Engineer: The target is a bacterial DUF4376 domain-containing protein, or possibly one domain of it: MSHVWTVQALDYAVSSGGKTNVVGTVHWRATKTQGDDIVEVYGTVGLADPGDTFIEWAKVTQADAIAWAKAALGSDEVTRLEASLDAQLTEKITPTTGSGRPWAA

The starting binder is this nanobody: EVQLVESGGGLVQAGGSLRLSCAASGRTSSINIMGWFRQAPGKERTFVARIYVLVDNTYYADSVKGRFTISRDNAKNTVYLQMNSLKPEDTAIYYCAATSSAYGFTDADYWGQGTQVTVSS

Here is the predicted structure of the unmutated complex.
């Protein structure tokens, strides 16, 4: 099983530094799945100005945005987030805690 | 600090191939992007290719697409540039560069000393 990263949205500035529709924020999500059990974490990262490596809005891919998000988070934080997904999935499959309302049963 | 050491440059005939290497050492855990720039005699230094360290996301200058391939070996903190179908206009000093930036690469934080690539016609 692997961690799956997706990008739910990109926020962009219509005009910035002489460029149009410049991505400034990545809304990322990471999931791990086993059978019907799915766990997730999500968040946002801000991006600095792209400079000469600017990718036009129409040409931005999800792979680009995932790379930007992971780089902005950094390797330690990506590792921590993925370990959190592993721990969450383990707890979901083999619970050691629980919650509920006994009066509703 | 990060140190970058290039190798693999040389003289090659047009149509030939070379593979450049860039080994990174020092505090490499902060590096997000590595890549290559080149500077021809009397010209400005220009972007060639870059790769994200955490993923295999690559980007190439139009002048090298389809001929050059950038790759990485994270266990060795090394980035490679495979240059195929070389042309005389590829003659330049090739610089390895690295940045802690997540997005831009133009003003890289660290630069190598450069390795000469000369393509004869």
């Amino acid at each position: 099983m692997s961690h799956v990263w997706t990008v739910q949205a990109l926020d962009y500035a219509v005009s910035s530094g002489g460029k149009t529709n410049v991505v400034g924020t990545v809304h990322w999500r990471a999931t791990k799945t086993q059978g019907d059990d799915i766990v997730e974490v999500y968040g946002t990262v801000g991006l600095a100005d792209p400079g000469d490596t600017f990718i036009e809005w129409a040409k931005v891919t999800q792979a680009d945005a995932i790379a930007w998000a992971k780089a902005a988070l950094g390797s330690d934080e990506v590792t921590r987030l993925e370990a959190s997904l592993d721990a969450q999935l383990t707890e979901k499959i083999t619970p050691t805690t629980g919650s509920g309302r006994p009066w509703a049963a | 600090e990060v140190q970058l050491v290039e190798s693999g440059g040389g003289l090659v005939q047009a149509g030939g191939s070379l593979r450049l290497s860039c080994a990174a050492s020092g505090r490499t855990s902060s590096i997000n992007i590595m890549g290559w720039f080149r500077q021809a005699p009397g010209k400005e230094r220009t972007f060639v290719a870059r790769i994200y360290v955490l993923v295999d996301n690559t980007y190439y200058a139009d002048s090298v697409k389809g001929r050059f391939t950038i790759s990485r070996d994270n266990a060795k903190n090394t980035v490679y540039l495979q240059m195929n179908s070389l042309k005389p206009e590829d003659t330049a000093i090739y610089y390895c560069a690295a940045t802690s930036s997540a997005y831009g690469f133009t003003d890289a934080d660290y630069w190598g000393q450069g390795t000469q690539v000369t393509v004869s016609s």

Where do they meet?

Analyst: Every structure and binding outcome here is computed, not measured. Numbering is sequential along each chain, with no antibody scheme. The binder's CDR2 lies along a target helix bearing D64, A67, W68, K70 and A71, and CDR1 touches A71. CDR3 reaches from that helix to the target's loop residues L47, P50, D52 and T53.

Engineer: Each round changes the best binder so far, our template. Does Y103->F in CDR3 gain or lose affinity?

Analyst: Neither; predicted affinity is about the same. The tyrosine rests against the target's L47, P50 and W68. Phenylalanine lacks only the hydroxyl, which may be dispensable, though the variant's pose is uncertain. The template stays.

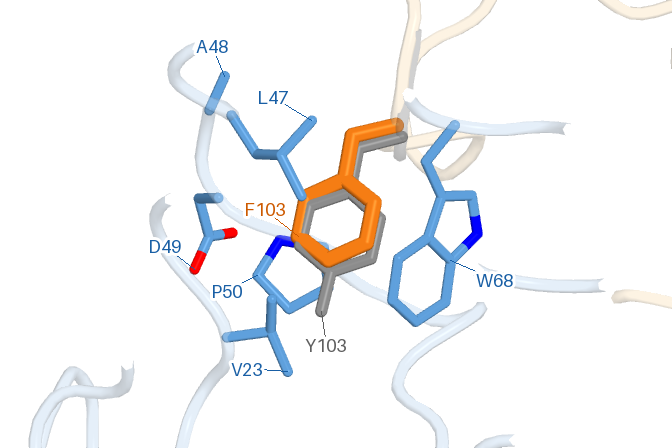
Y103->F beside target L47, P50 and W68, with the old side chain gray, the new one orange and target residues blue. In every panel, a dashed line is a polar contact in that particular model; the text follows the consensus of the predictions, so the two can differ.

Engineer: Would Y52->W in CDR2 hurt the binder's grip?

Analyst: Yes, it is predicted to weaken binding. The tyrosine lies against target A67, W68 and A71 and hydrogen-bonds to W68. Tryptophan may be too broad for that surface, but there is no reliable pose to show it.

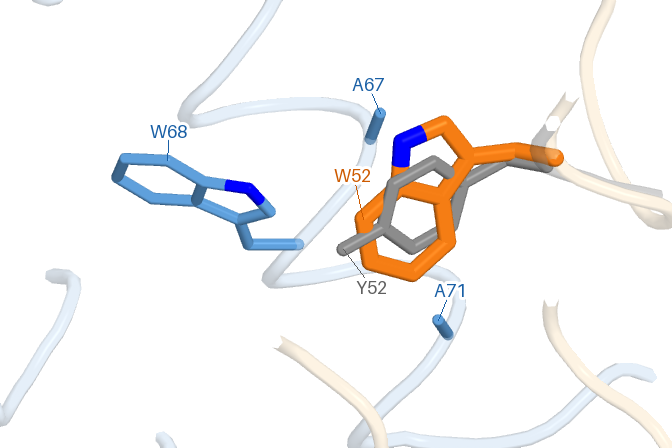
Y52->W beside target A67, W68 and A71.

Engineer: Would N57->H in CDR2 hurt how it sticks?

Analyst: No, it is expected to help. Histidine keeps the hydrogen bond to target D64 and the contact with A67, and adds packing against A63 and D64. Its ring probably covers the helix better. Binder R50 also gains contact with target T53, and binder Y59 now touches and hydrogen-bonds to target D64. H57 enters the template.

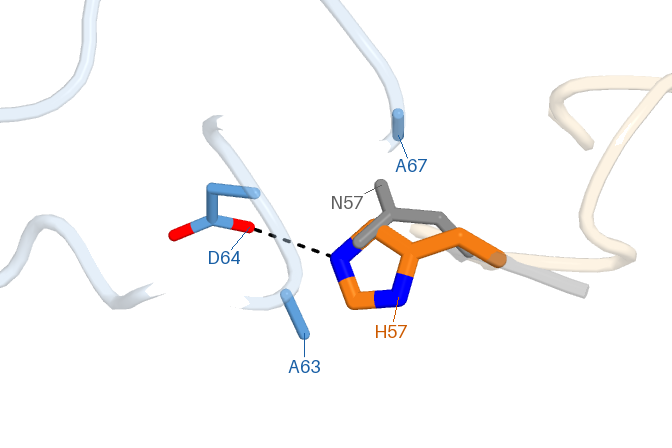
N57->H beside target A63, D64 and A67.

Engineer: Your verdict on V55->I in CDR2: tighter, looser or the same?

Analyst: Far looser, by prediction. Valine sits against target A67 and K70. An extra carbon may crowd the helix, although the variant cannot be placed with confidence.

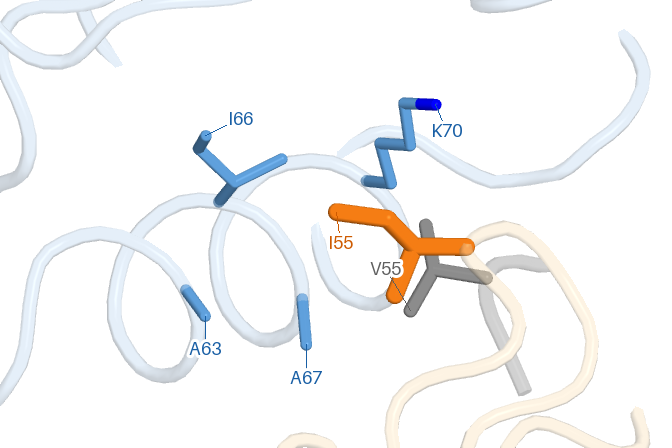
V55->I beside target I66, A67 and K70.

Engineer: Does A102->Y in CDR3 gain or lose affinity?

Analyst: It loses a great deal of predicted affinity. Alanine's methyl meets target A71 and A72, plausibly leaving no room for a ring. No dependable pose emerges.

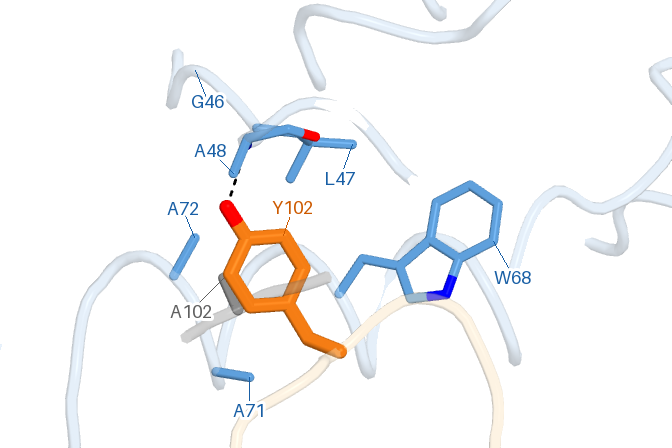
A102->Y beside target W68, A71 and A72.

Engineer: Would Y59->L in CDR2 hurt the grip?

Analyst: Yes, modelled binding is much weaker. The template's tyrosine touches target I55 and D64 and hydrogen-bonds to D64 and W68. Leucine's side chain cannot make those bonds, a likely cost, though its placement is uncertain.

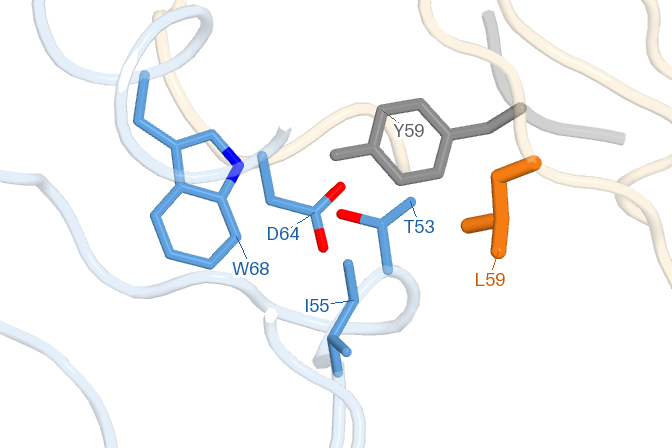
Y59->L beside target I55, D64 and W68.

Engineer: Would Y52->R make it stick less well?

Analyst: Yes, it is predicted to hurt badly. A flexible, charged chain probably cannot replace the ring lying on target A67, W68 and A71. The new contacts are unresolved.

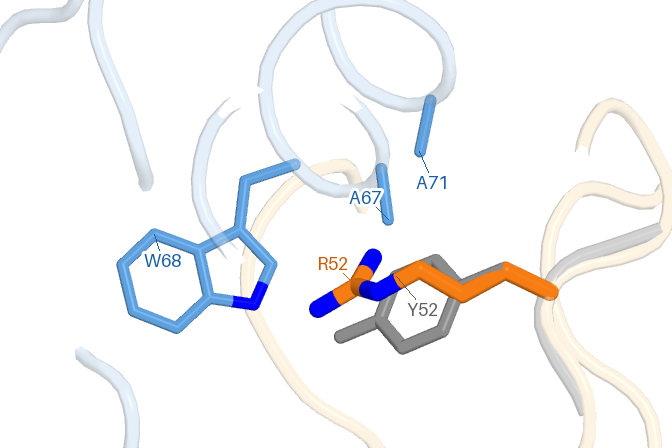
Y52->R laid onto the earlier design's pose, beside target A67, W68 and A71.

Engineer: And Y52->V: tighter, looser or the same?

Analyst: Much looser in the prediction, with no trustworthy pose. Valine is hydrophobic but presumably too short to cover that patch. With tryptophan and arginine also losing, tyrosine's particular shape seems to matter.

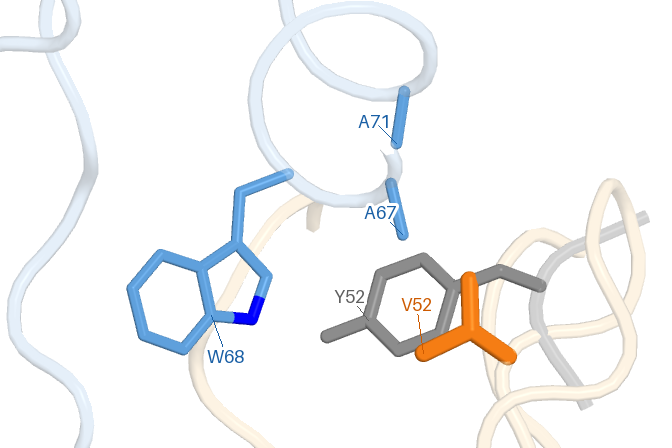
Y52->V beside target A67, W68 and A71.

Engineer: Does Y103->R gain or lose affinity?

Analyst: It gains predicted affinity. Arginine keeps the packing against target L47, P50 and W68 and adds hydrogen bonds to the backbone of V23 and A48, while its own backbone bonds to target T53. Its long stem seems to stand in for the ring while its tip reaches backbone carbonyls. That apparently outweighs two lost hydrogen bonds, from binder Y59 to target W68 and binder T106 to the target's D52 backbone. R103 joins H57 in the template.

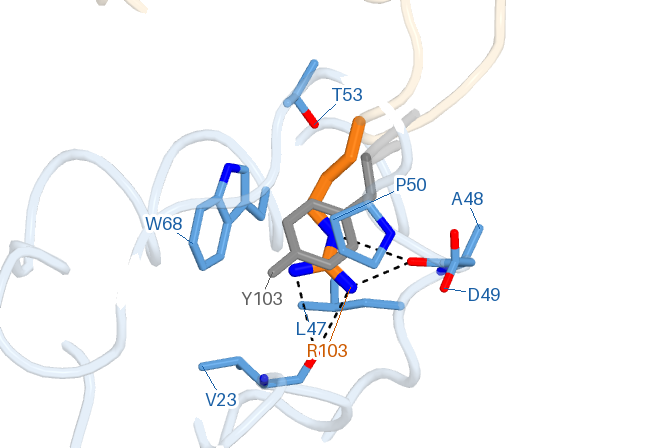
Y103->R beside target V23, L47, A48, P50 and W68.

Engineer: Would reverting with H57->N hurt the grip?

Analyst: Yes, computed binding weakens. Asparagine still bonds to target D64 and touches A67, but loses A63. Binder R50's contact with target T53 and binder Y59's bond to D64 also go, suggesting that histidine supports its neighbours.

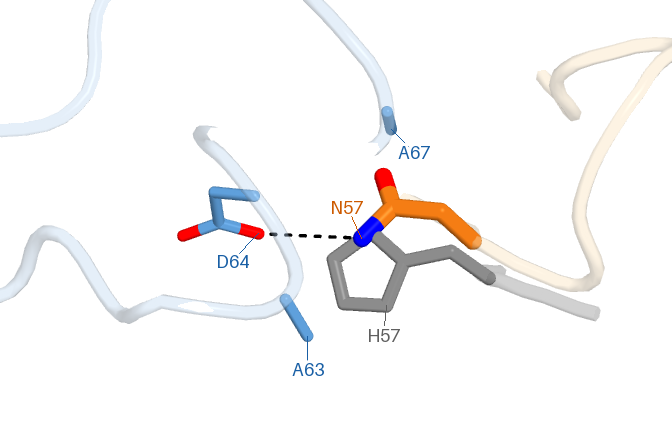
H57->N beside target A63, D64 and A67.

Engineer: Would A102->G hurt how it sticks?

Analyst: No, no real effect is predicted. Alanine's packing against target A71 and A72 gives way to glancing contact with A48 and A71. The methyl seems to add little, so staying small may be what counts. The template keeps alanine.

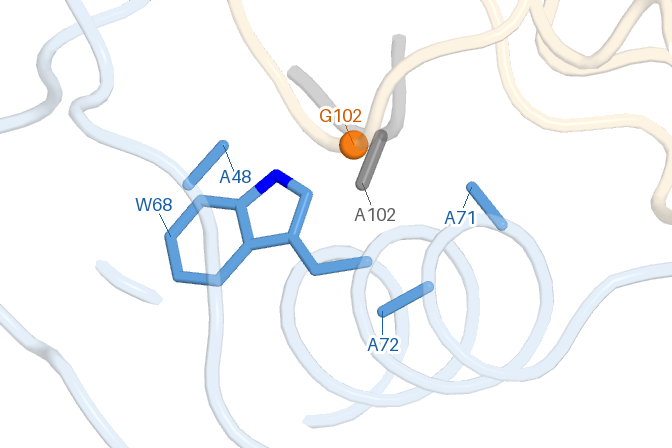
A102->G beside target A48, A71 and A72.

Engineer: Your verdict on V55->A?

Analyst: Much tighter, as modelled. Alanine keeps contact with target A67 and gives up K70. Binder L54 gains target G74, while binder Y52 loses target A71. Those contacts alone hardly explain so large a gain, but given isoleucine's loss, less bulk may let CDR2 settle against the helix. A55 goes into the template.

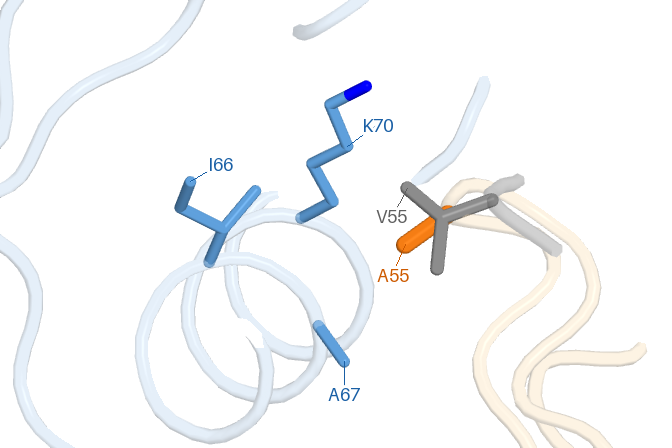
V55->A beside target I66, A67 and K70.

Engineer: Does G104->Q in CDR3 gain or lose affinity?

Analyst: Neither; computed affinity is conserved. Glycine only grazes target D49, P50, D52 and T53. Glutamine hydrogen-bonds to the D49 backbone, and binder Y52 regains target A71, but fixing a flexible side chain may cost what the bond earns. Glycine stays.

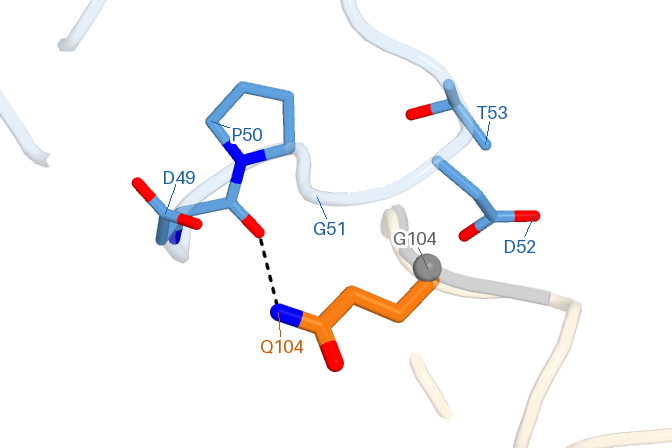
G104->Q beside target D49, P50, D52 and T53.

Engineer: Would Y59->W hurt the grip?

Analyst: Yes, binding is expected to weaken. Tryptophan still touches target I55 but loses both the packing and the hydrogen bond with D64. Together with the leucine result, this suggests the position needs tyrosine's hydroxyl-bearing ring.

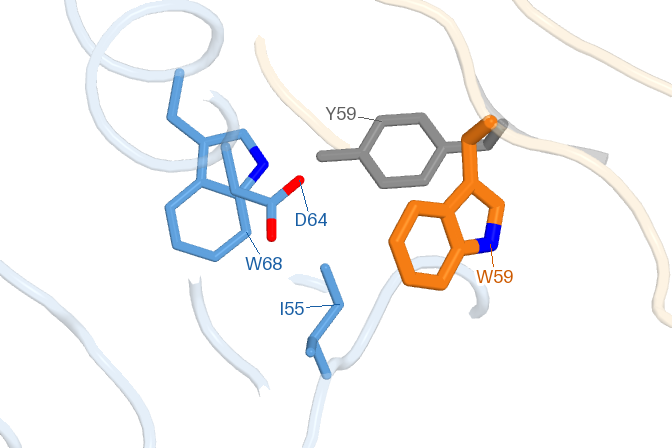
Y59->W beside target I55, D64 and W68.

Engineer: Would G104->F make it stick less well?

Analyst: No, the prediction is about level. Phenylalanine reaches target G51, where glycine only skims the loop, and binder Y52 again touches target A71. The position seems tolerant but peripheral, and the template is unchanged.

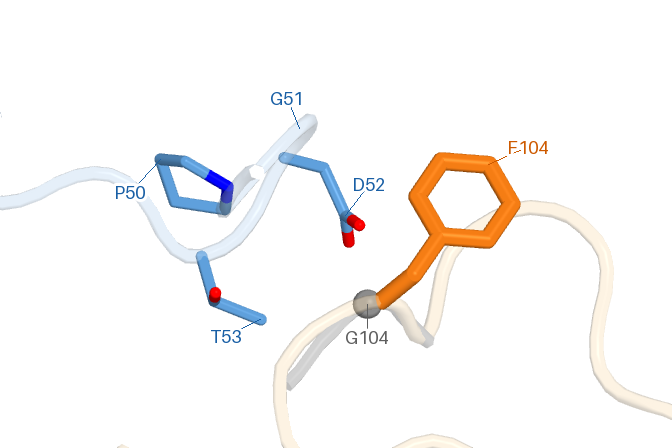
G104->F beside target P50, G51, D52 and T53.

Engineer: H57->S: tighter, looser or the same?

Analyst: Far looser, by prediction. Serine bonds to target D64 but loses A63 and A67. The binder also loses R50's contact with target T53, L54's with G74 and Y59's bond to D64. New contacts elsewhere, with target I66, K70 and A71, apparently fail to compensate.

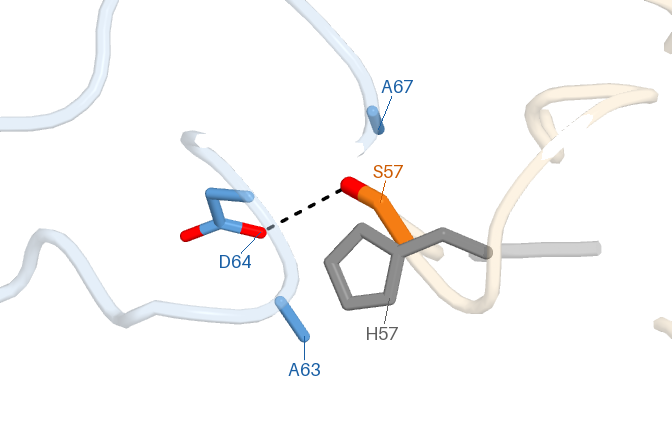
H57->S beside target A63, D64 and A67.

Engineer: With A55 now in the template, does H57->N gain or lose affinity?

Analyst: It loses predicted affinity heavily. Asparagine keeps the bond to target D64 and contact with A67, but not A63. Binder Y59 loses target I55 and its bond to D64, and binder R50 loses target T53, although binder Y52 regains target A71. A bond to D64 alone seems insufficient at this position.

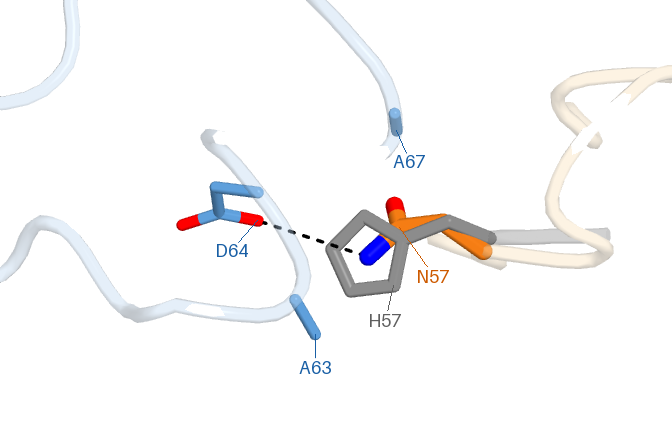
H57->N beside target A63, D64 and A67.

Engineer: Which design comes out best?

Analyst: The one carrying V55->A, N57->H and Y103->R, which has a confidently modelled interface and is predicted to bind far better than the start: EVQLVESGGGLVQAGGSLRLSCAASGRTSSINIMGWFRQAPGKERTFVARIYVLADHTYYADSVKGRFTISRDNAKNTVYLQMNSLKPEDTAIYYCAATSSARGFTDADYWGQGTQVTVSS

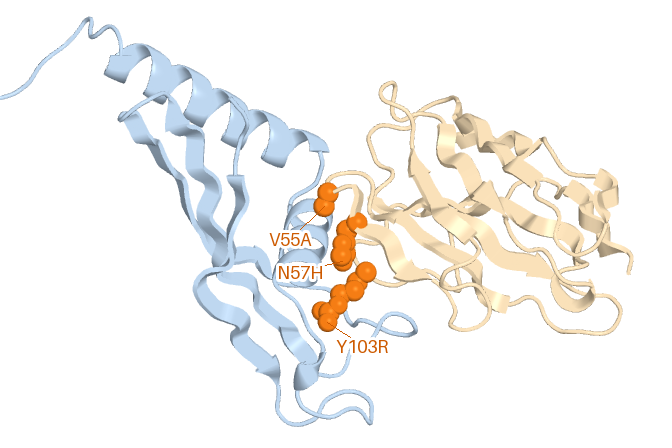
The final complex, with the target pale blue, the binder pale orange and its changed side chains A55, H57 and R103 as orange spheres.

Engineer: What does this target want from a binder?

Analyst: Along the helix, the predictions favor binder Y52 against target A67 and W68, with binder H57 and Y59 combining ring packing with hydrogen bonds to target D64. In CDR3 they favor arginine at 103, lying against target L47, P50 and W68 while bonding to the backbone of V23 and A48. Binder N32, L54 and T106 also make contacts, but their importance is untested.

The predictions also favor small side chains close to the helix: alanine at binder position 55, and alanine or glycine at 102. They argue against adding bulk at either place, or swapping the rings at 52, 57 and 59 for any of the alternatives tried. Extra contacts from binder position 104 bring no predicted gain.